Nanobody variants against a bacterial molybdopterin synthase sulfur carrier subunit

A loop tyrosine, following two asparagines and a glutamate, is the landmark of this site on the bacterial molybdopterin synthase sulfur carrier subunit. Nearby lie hydrophobic strand residues and a proline-rich stretch leading into the C-terminal tail. The binder is a nanobody, numbered sequentially along its chain rather than by an antibody scheme.

Target sequence: MKLNVLLFGVTKEIIGESPQQIEIQGETVKDLRDHLLNNYSKLSGLNSLMIAVNNEYAENDLQLKESDEIALIPPVSGG

Starting nanobody: DVQLQASGGGSVQAGGSLRLSCVASQNISIFDRMGWYRQVPGSQRERVALIIDDYTIYAGSVEGRFTISRDNAKNSIYLQMNNLKPEDSAVYYCRAEGSYDYWGQGTQVTVSS

Predicted structure:
Amino acid sequence: MKLNVLLFGVTKEIIGESPQQIEIQGETVKDLRDHLLNNYSKLSGLNSLMIAVNNEYAENDLQLKESDEIALIPPVSGG
Amino acid sequence: DVQLQASGGGSVQAGGSLRLSCVASQNISIFDRMGWYRQVPGSQRERVALIIDDYTIYAGSVEGRFTISRDNAKNSIYLQMNNLKPEDSAVYYCRAEGSYDYWGQGTQVTVSS
């Protein structure tokens, strides 16, 4: 499925310009998370990658639609 | 250091509205993100709303009813809470995230049925 993904912070440096079209095998937030970690190894250095769907915090088992607005929210820098 | 002062809580009937304010002691443009959390006694704080630049994220339980906003000129964020329900009763905390993680002292919201 083809997803439209908004990128923030360091995810733009790792993945590219926002928004990004990302094609995945599967249909859940977990499938998207796994795809991203497999294809962009620098994301694995982030302790938490928050995924929001249609302006809501999303759990891994949430089913995705191609019409969904998805955002990747990296953790903040520490001091 | 940075101080966050949350206010605007109170008691309302179900279906009512409240507007929470959080004023920072420094220019809020230095933070990567700001947000609202809430806590009922005996539970962990839960995320309610987050604002990053102009992008907003909500907990599903408040989506469509709550609106987070930012006013950089007043060093403030707000939470407009509409159609309040008894399950929204909690202490509400603002949070500012950047190099460090800052929390306000909280404001009580009580919604009676």
């Amino acid at each position: 499925m083809k997803l439209n993904v908004l990128l923030f912070g360091v995810t733009k440096e790792i993945i590219g310009e926002s928004p990004q079209q990302i094609e995945i095998q599967g249909e859940t937030v977990k499938d998207l998370r796994d795809h991203l970690l497999n294809n962009y190894s620098k994301l694995s250095g982030l302790n938490s990658l928050m995924i929001a769907v249609n302006n809501e915090y999303a759990e891994n088992d949430l089913q995705l639609k191609e019409s969904d607005e998805i955002a990747l929210i990296p953790p903040v820098s520490g001091g | 250091d940075v101080q966050l002062q949350a206010s605007g809580g109170g008691s309302v009937q179900a279906g009512g509205s409240l507007r929470l304010s959080c004023v920072a002691s420094q220019n809020i443009s230095i933070f990567d993100r700001m947000g609202w959390y809430r806590q009922v006694p005996g539970s962990q704080r839960e995320r309610v709303a987050l604002i990053i630049d102009d992008y907003t994220i909500y907990a599903g339980s408040v989506e469509g009813r709550f609106t987070i906003s930012r006013d950089n000129a007043k060093n403030s964020i707000y939470l407009q809470m509409n159609n309040l329900k008894p399950e929204d009763s909690a202490v509400y905390y603002c949070r500012a995230e950047g190099s460090y993680d800052y929390w306000g002292q909280g404001t009580q919201v009580t919604v009676s049925s």

Every structure and outcome here is computed, and none comes from an experiment.

In the starting model, CDR2 runs alongside the target's loop, with binder T56 and Y58 making backbone hydrogen bonds to target N55 and, for Y58, target Y57 too. Binder I52, Y55 and I57 cover hydrophobic surface that includes target L6, F8, A52, A71 and I73. Binder R33 and E97 lie against target V76. Each variant is built on and compared with the incumbent, the best design so far.

1. I'd call D32E/I57T/Y58G a heavy loser for predicted binding. The variant has no reliable docked structure, so its new contacts cannot be read. In the incumbent, binder D32 only grazes target V76, but I57 rests on target A52, E56, Y57 and I73, and Y58 pairs with the loop's backbone. A polar threonine beside a flexible glycine could loosen that segment, though no mutation is tested separately. The starting design stays.

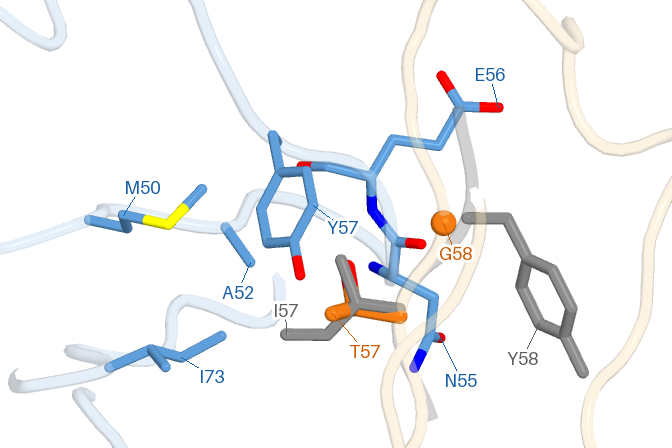
I57T and Y58G near target A52, N55, E56, Y57 and I73, with old side chains gray, new ones orange and target residues blue. The close-ups each come from a single predicted structure, whose polar contacts are dashed; the text counts only contacts that most of the models share.

2. If the binder takes on R33W/I57H, its engagement with the target will likely be severely impaired. Again no trustworthy complex emerges. Binder R33 in CDR1 had hydrogen-bonded to the backbone of target P74, and I57 had filled a largely nonpolar spot. A bulky indole at the former or a polar ring at the latter could be responsible, and neither is kept.

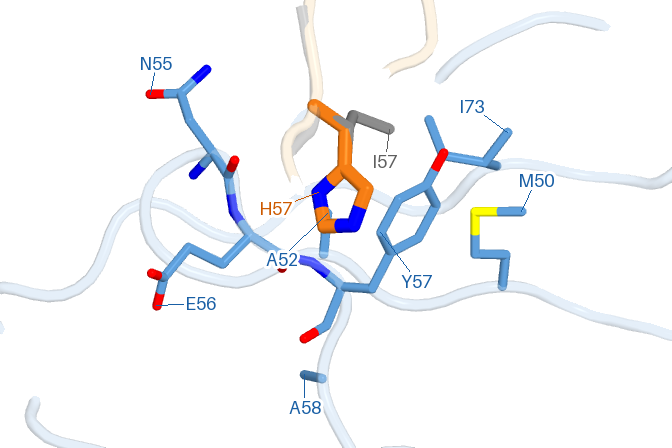
I57H, with the variant superposed on the incumbent's pose, near target M50, A52, Y57 and I73.

3. The D101S mutant should bind the target about as the incumbent does. This CDR3 position makes no persistent contact as either aspartate or serine, which fits the indifference to losing its charge. The starting design remains the incumbent.

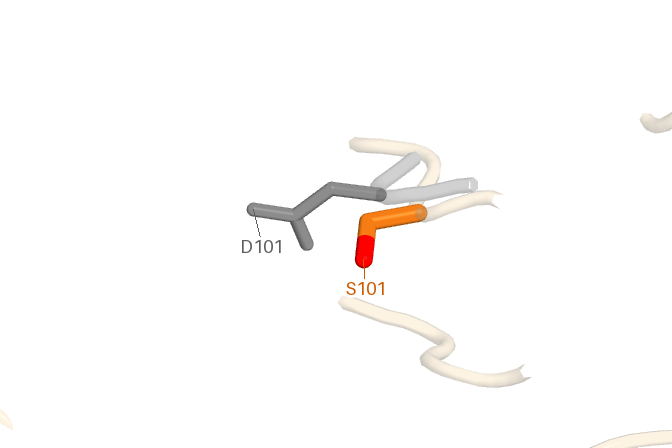
D101S, with no target residue close enough to be drawn.

4. Once I57V is introduced, the predicted interaction strengthens. The valine keeps target A52, E56 and Y57, gives up I73 and picks up N55, while binder Y55 now reaches target I73. My inference is that a side chain shorter by one carbon, but still branched and nonpolar, lets CDR2 settle more comfortably against the loop. This variant becomes the incumbent.

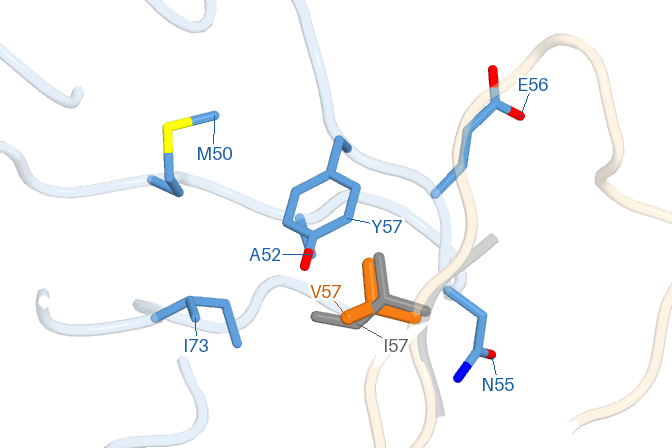
I57V among target A52, N55, E56, Y57 and I73.

5. Basically, D53N/A59I pushes predicted binding nowhere. Binder position 53 loses a faint touch on target F8, and position 59 skims target E56 and Y57 whether it is alanine or isoleucine. Framework R47 gains a hydrogen bond to target Y57, with no evident net benefit. Both mutated CDR2 positions look peripheral, and the incumbent stands.

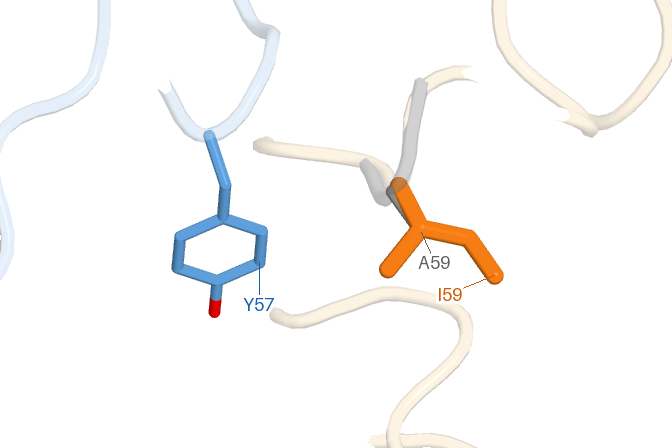
A59I beside target Y57.

6. I'd call Y58I a loser for predicted binding. The isoleucine keeps the backbone hydrogen bonds to target N55 and Y57, and packing against target N55 merely passes from binder V57 to binder Y55. These contacts don't really explain the loss, but the side chain evidently matters even where the main chain does the bonding. The mutation is dropped.

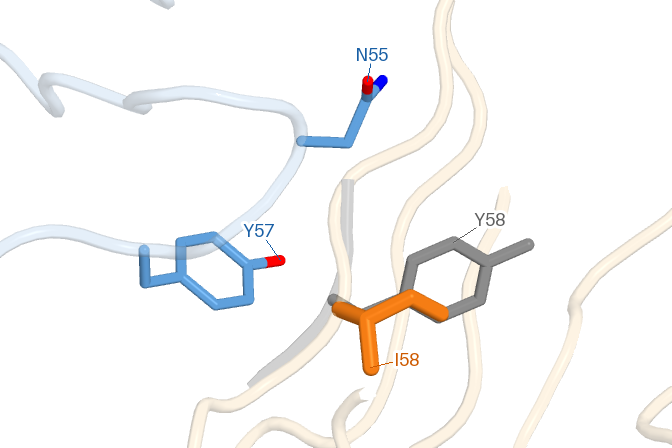
Y58I alongside target N55 and Y57.

7. If the binder takes on D53N/Y55W/Y58E, its engagement will likely be badly impaired. No dependable binding mode is found. Binder Y55 had fitted against target L6, F8, A52, A71 and I73, where tryptophan may be too large, and a glutamate at binder 58 would bring negative charge near target E56. D53N was tolerated in variant 5, so I suspect the other two, without being able to separate them. The incumbent is unchanged.

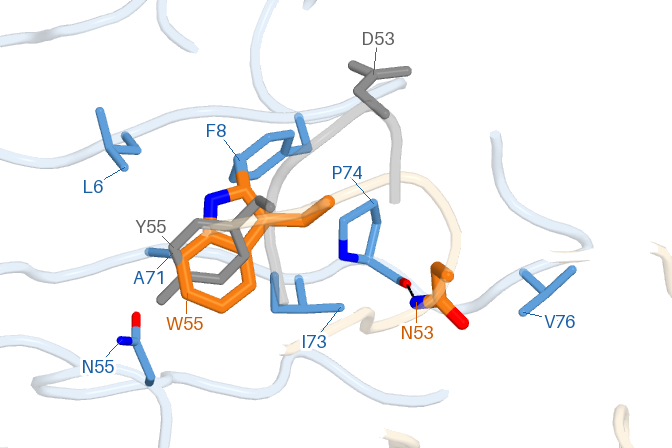
Y55W and D53N near target L6, F8, A71 and I73.

8. The Y58R/D101S mutant should bind more avidly than the incumbent. Binder R58 retains the backbone pairing with target N55 and Y57, while S101 still makes no lasting contact. Framework E63 no longer sits against target E56, easing a like-charge encounter in this model. Since D101S alone was neutral on the starting design, the arginine is the likelier contributor, plausibly because positive charge suits this acidic neighborhood. Both mutations are carried forward.

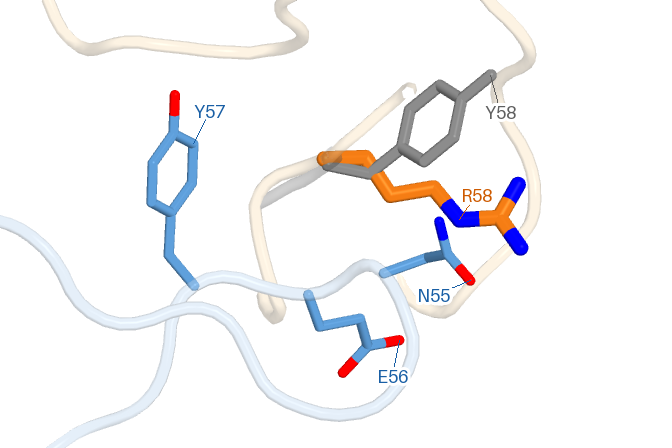
Y58R alongside target N55, E56 and Y57.

9. Once V57L/E97D/S99Y is introduced, the modelled interaction weakens. Leucine at binder 57 loses target A52 and reaches I73 instead. In CDR3, the shorter D97 still lies on target V76, and position 99 trades a glancing contact with target G78 for one with S77. The leucine may fit less snugly than valine, though the three mutations are confounded. None is retained.

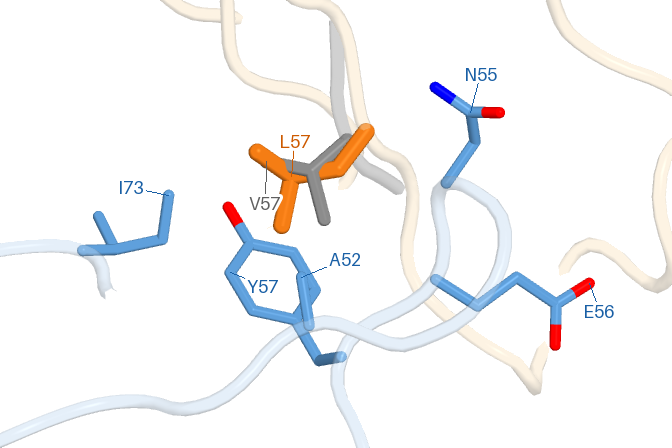
V57L among target A52, N55, E56, Y57 and I73.

10. Basically, Y100K leaves predicted binding where it was. Neither tyrosine nor lysine at this CDR3 position holds a stable contact with the target, so even a drastic change of chemistry passes unnoticed. Variant 8 remains the incumbent.

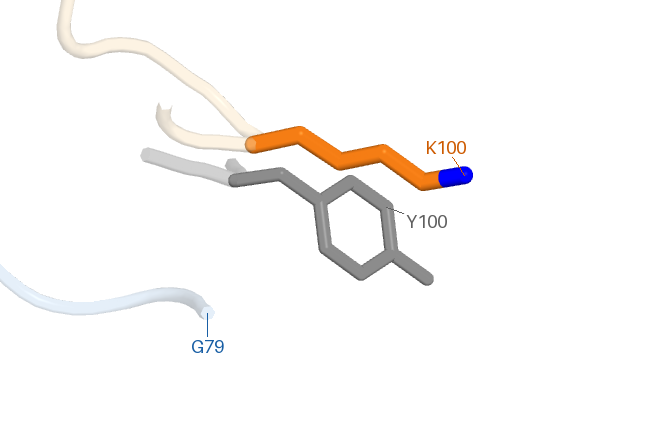
Y100K near target G79.

11. I'd call R33Y/R95H/Y100K a winner for predicted binding. Where binder R33 hydrogen-bonded to the backbone of target P74 and leaned on V76, Y33 lies against target M50, I73 and P74 and hydrogen-bonds to the backbone of P74, P75 and V76. Binder H95 and K100 only brush target V76 and S77, respectively. Binder L50 gains packing on target M50 and I73, and E97 gains a bond to the backbone of target S77, while V57 loses target N55. Tyrosine seems well suited, offering a ring to the hydrophobic surface and a hydroxyl to exposed main chain. Y100K alone was neutral, but R33Y and R95H are not separated. All three enter the new incumbent.

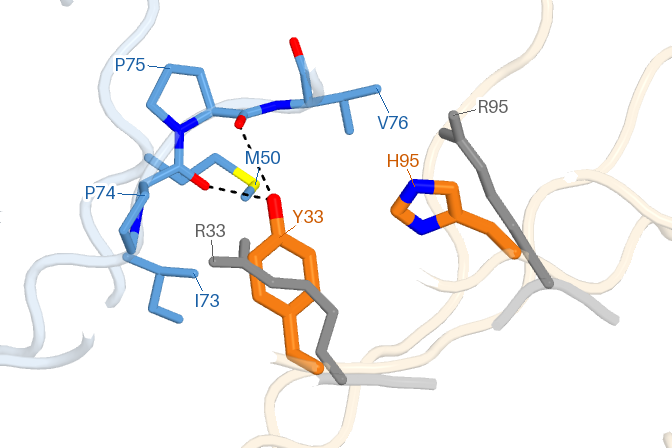
R33Y and R95H near target M50, I73, P74, P75 and V76.

12. If the binder takes on E97Q, its engagement will likely be impaired. The incumbent's glutamate packs against target V76 and S77 and hydrogen-bonds to both the backbone and side chain of S77. Glutamine keeps the V76 contact and the side-chain bond but loses the rest. As the two are nearly the same size, I infer that the carboxylate, a stronger hydrogen-bond acceptor, holds the tail better. E97 stays.

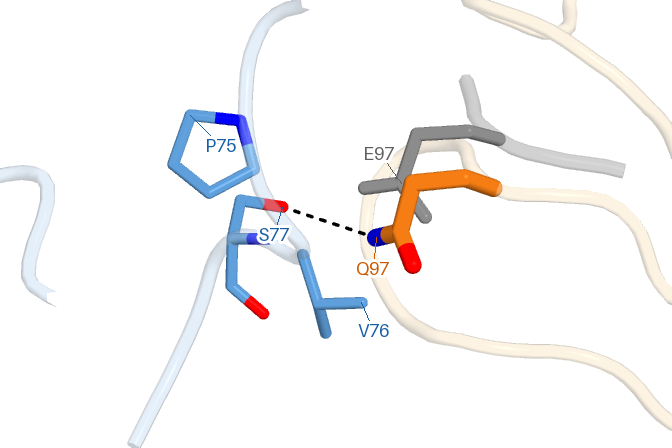
E97Q beside target P75, V76 and S77.

13. The L50S/V57F/S101R mutant should bind less avidly than the incumbent. Binder position 50 exchanges packing on target M50, Y57 and I73 for hydrogen bonding to Y57. Binder F57 spreads toward target F8, A71 and I73, and R101 rests on target V76 but lacks the bond that S101 now makes to the backbone of target S77. Although binder R58 adds contacts with target N55, Y33 loses target M50, I73 and its bond to V76. The new contacts apparently fail to repay the disturbance around Y33, and the variant is set aside.

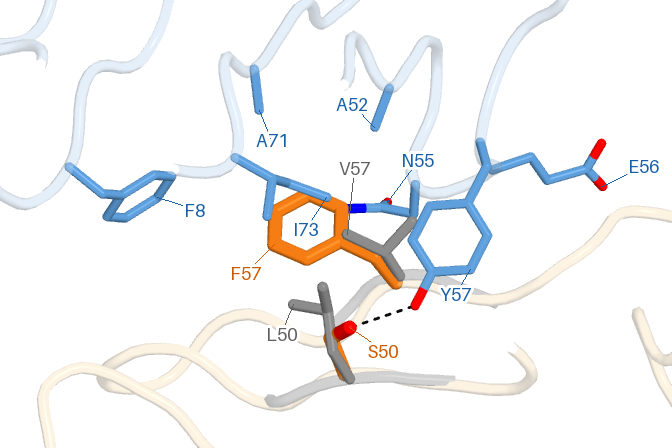
V57F and L50S near target F8, A52, Y57, A71 and I73.

14. Once V57M/E97W is introduced, the predicted interaction weakens sharply. Binder M57 gains target N55 and I73 but loses E56. Binder W97 covers target P75, V76 and S77 without the glutamate's hydrogen bonds, and Y33 loses its bonds to the target backbone from P74 to V76. Nonpolar coverage seems a poor substitute for that polar network, though either mutation could contribute. The incumbent holds.

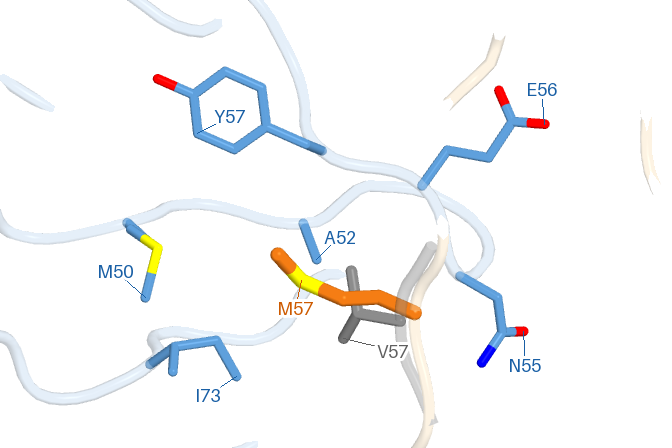
V57M among target A52, N55, E56, Y57 and I73.

15. Basically, L50W/R58I/E97M pushes predicted binding steeply downward. Binder W50 touches target F8 and I73 but abandons M50 and Y57. Binder I58 keeps the backbone pairing yet forfeits the salt bridge that R58 makes with target E56 in the current incumbent. Binder M97 lies on target V76 and S77 without hydrogen bonding, and Y33 loses target M50 and its bond to V76. With so much disturbed, blame cannot be apportioned, and nothing is kept.

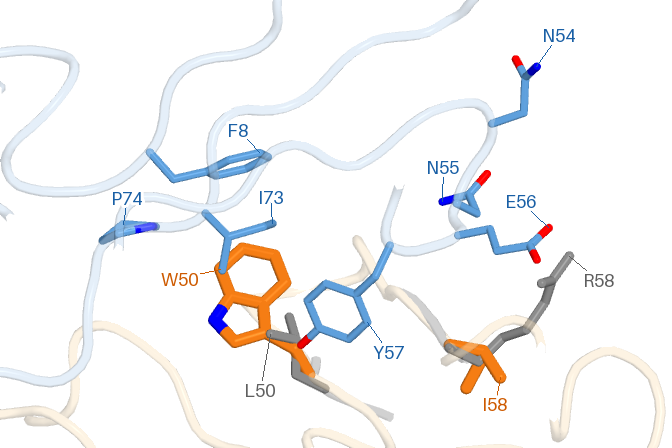
L50W and R58I near target F8, N55, E56, Y57 and I73.

16. I'd call Y33I/R58S/S101N a heavy loser for predicted binding. Binder I33, with neither ring nor hydroxyl, scarcely reaches target P74, and binder L50 loses target M50. Binder S58 keeps its backbone bonds but cannot form the salt bridge to target E56, whereas N101 preserves the bond to target S77. The contacts point toward positions 33 and 58 without distinguishing them. The incumbent stays.

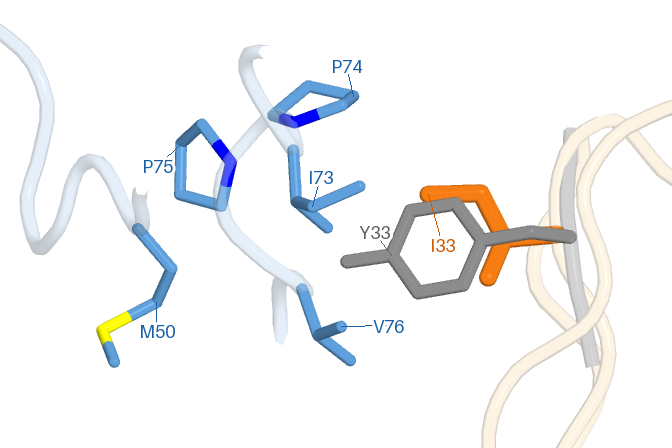
Y33I near target M50, I73, P74, P75 and V76.

17. If the binder takes on I52M, its engagement will likely be impaired. Methionine contacts target F8 and I73 just as isoleucine does, so the visible changes are elsewhere. Binder V57 gains target I73, but Y33 loses target M50 and its bonds to the backbone of P75 and V76. The longer, more flexible side chain may shift the packing that positions the tyrosine. I52 is retained.

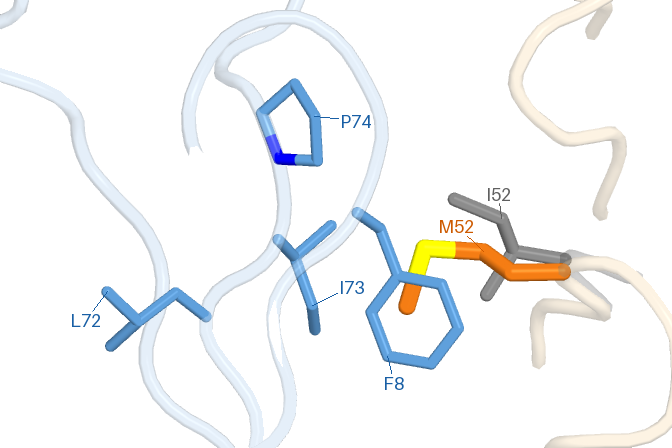
I52M beside target F8, I73 and P74.

18. The D53Y/R58N/S101G mutant should bind less avidly than the incumbent. Binder Y53 loses the aspartate's light touch on target F8. Binder N58 maintains the backbone pairing but neither packs against target E56 nor forms the salt bridge, and G101 no longer bonds to target S77. These lost polar contacts are a plausible cause, though none is isolated. The mutations are not adopted.

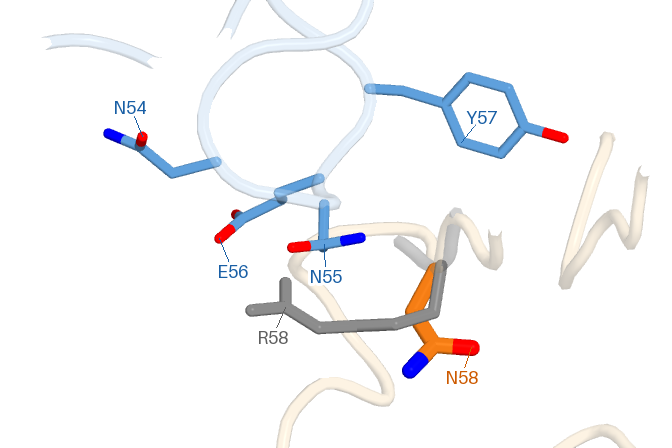
R58N alongside target N54, N55, E56 and Y57.

The best design overall is variant 11, which carries R33Y/I57V/Y58R/R95H/Y100K/D101S. It is predicted to bind far better than the starting nanobody, and its interface is modelled with confidence.

Final nanobody: DVQLQASGGGSVQAGGSLRLSCVASQNISIFDYMGWYRQVPGSQRERVALIIDDYTVRAGSVEGRFTISRDNAKNSIYLQMNNLKPEDSAVYYCHAEGSKSYWGQGTQVTVSS

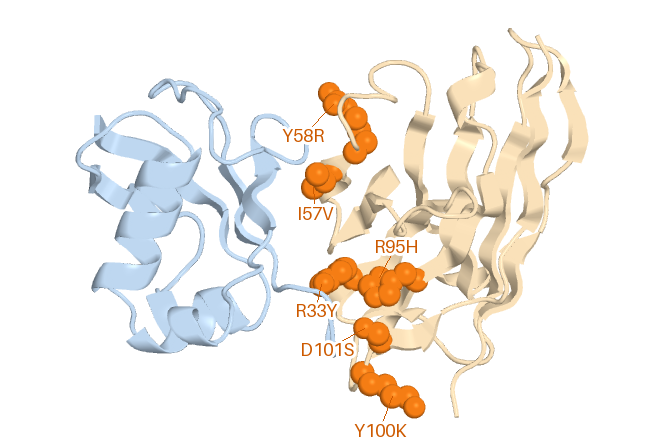
The whole final complex, with the target pale blue, the binder pale orange and side chains that differ from the start as orange spheres.

Along the target's N55 to Y57 loop, the predictions favor backbone pairing through binder 56 and 58, a compact valine at 57, and an arginine at 58 that can reach target E56. Binder E63 is again close to E56 in the final model, so that like-charge encounter remains unresolved. Over the hydrophobic surface of target L6, F8, M50, A71 and I73, they favor binder L50, I52 and Y55. For target P74 to S77, they favor side chains that hydrogen-bond to exposed backbone: tyrosine at binder 33 and glutamate at 97, with S101 in support. Binder 53, 59 and 100 look more permissive.

The single mutations argue against neutralizing binder E97, replacing I52 with methionine, or putting isoleucine at 58. The combined mutations argue, less directly, against enlarging V57, placing tryptophan at 50 or 55, and removing the arginine at 58. Above all, the predictions favor preserving the fit of binder Y33 against the target's proline-rich stretch, which deteriorates in many of the variants expected to bind more weakly.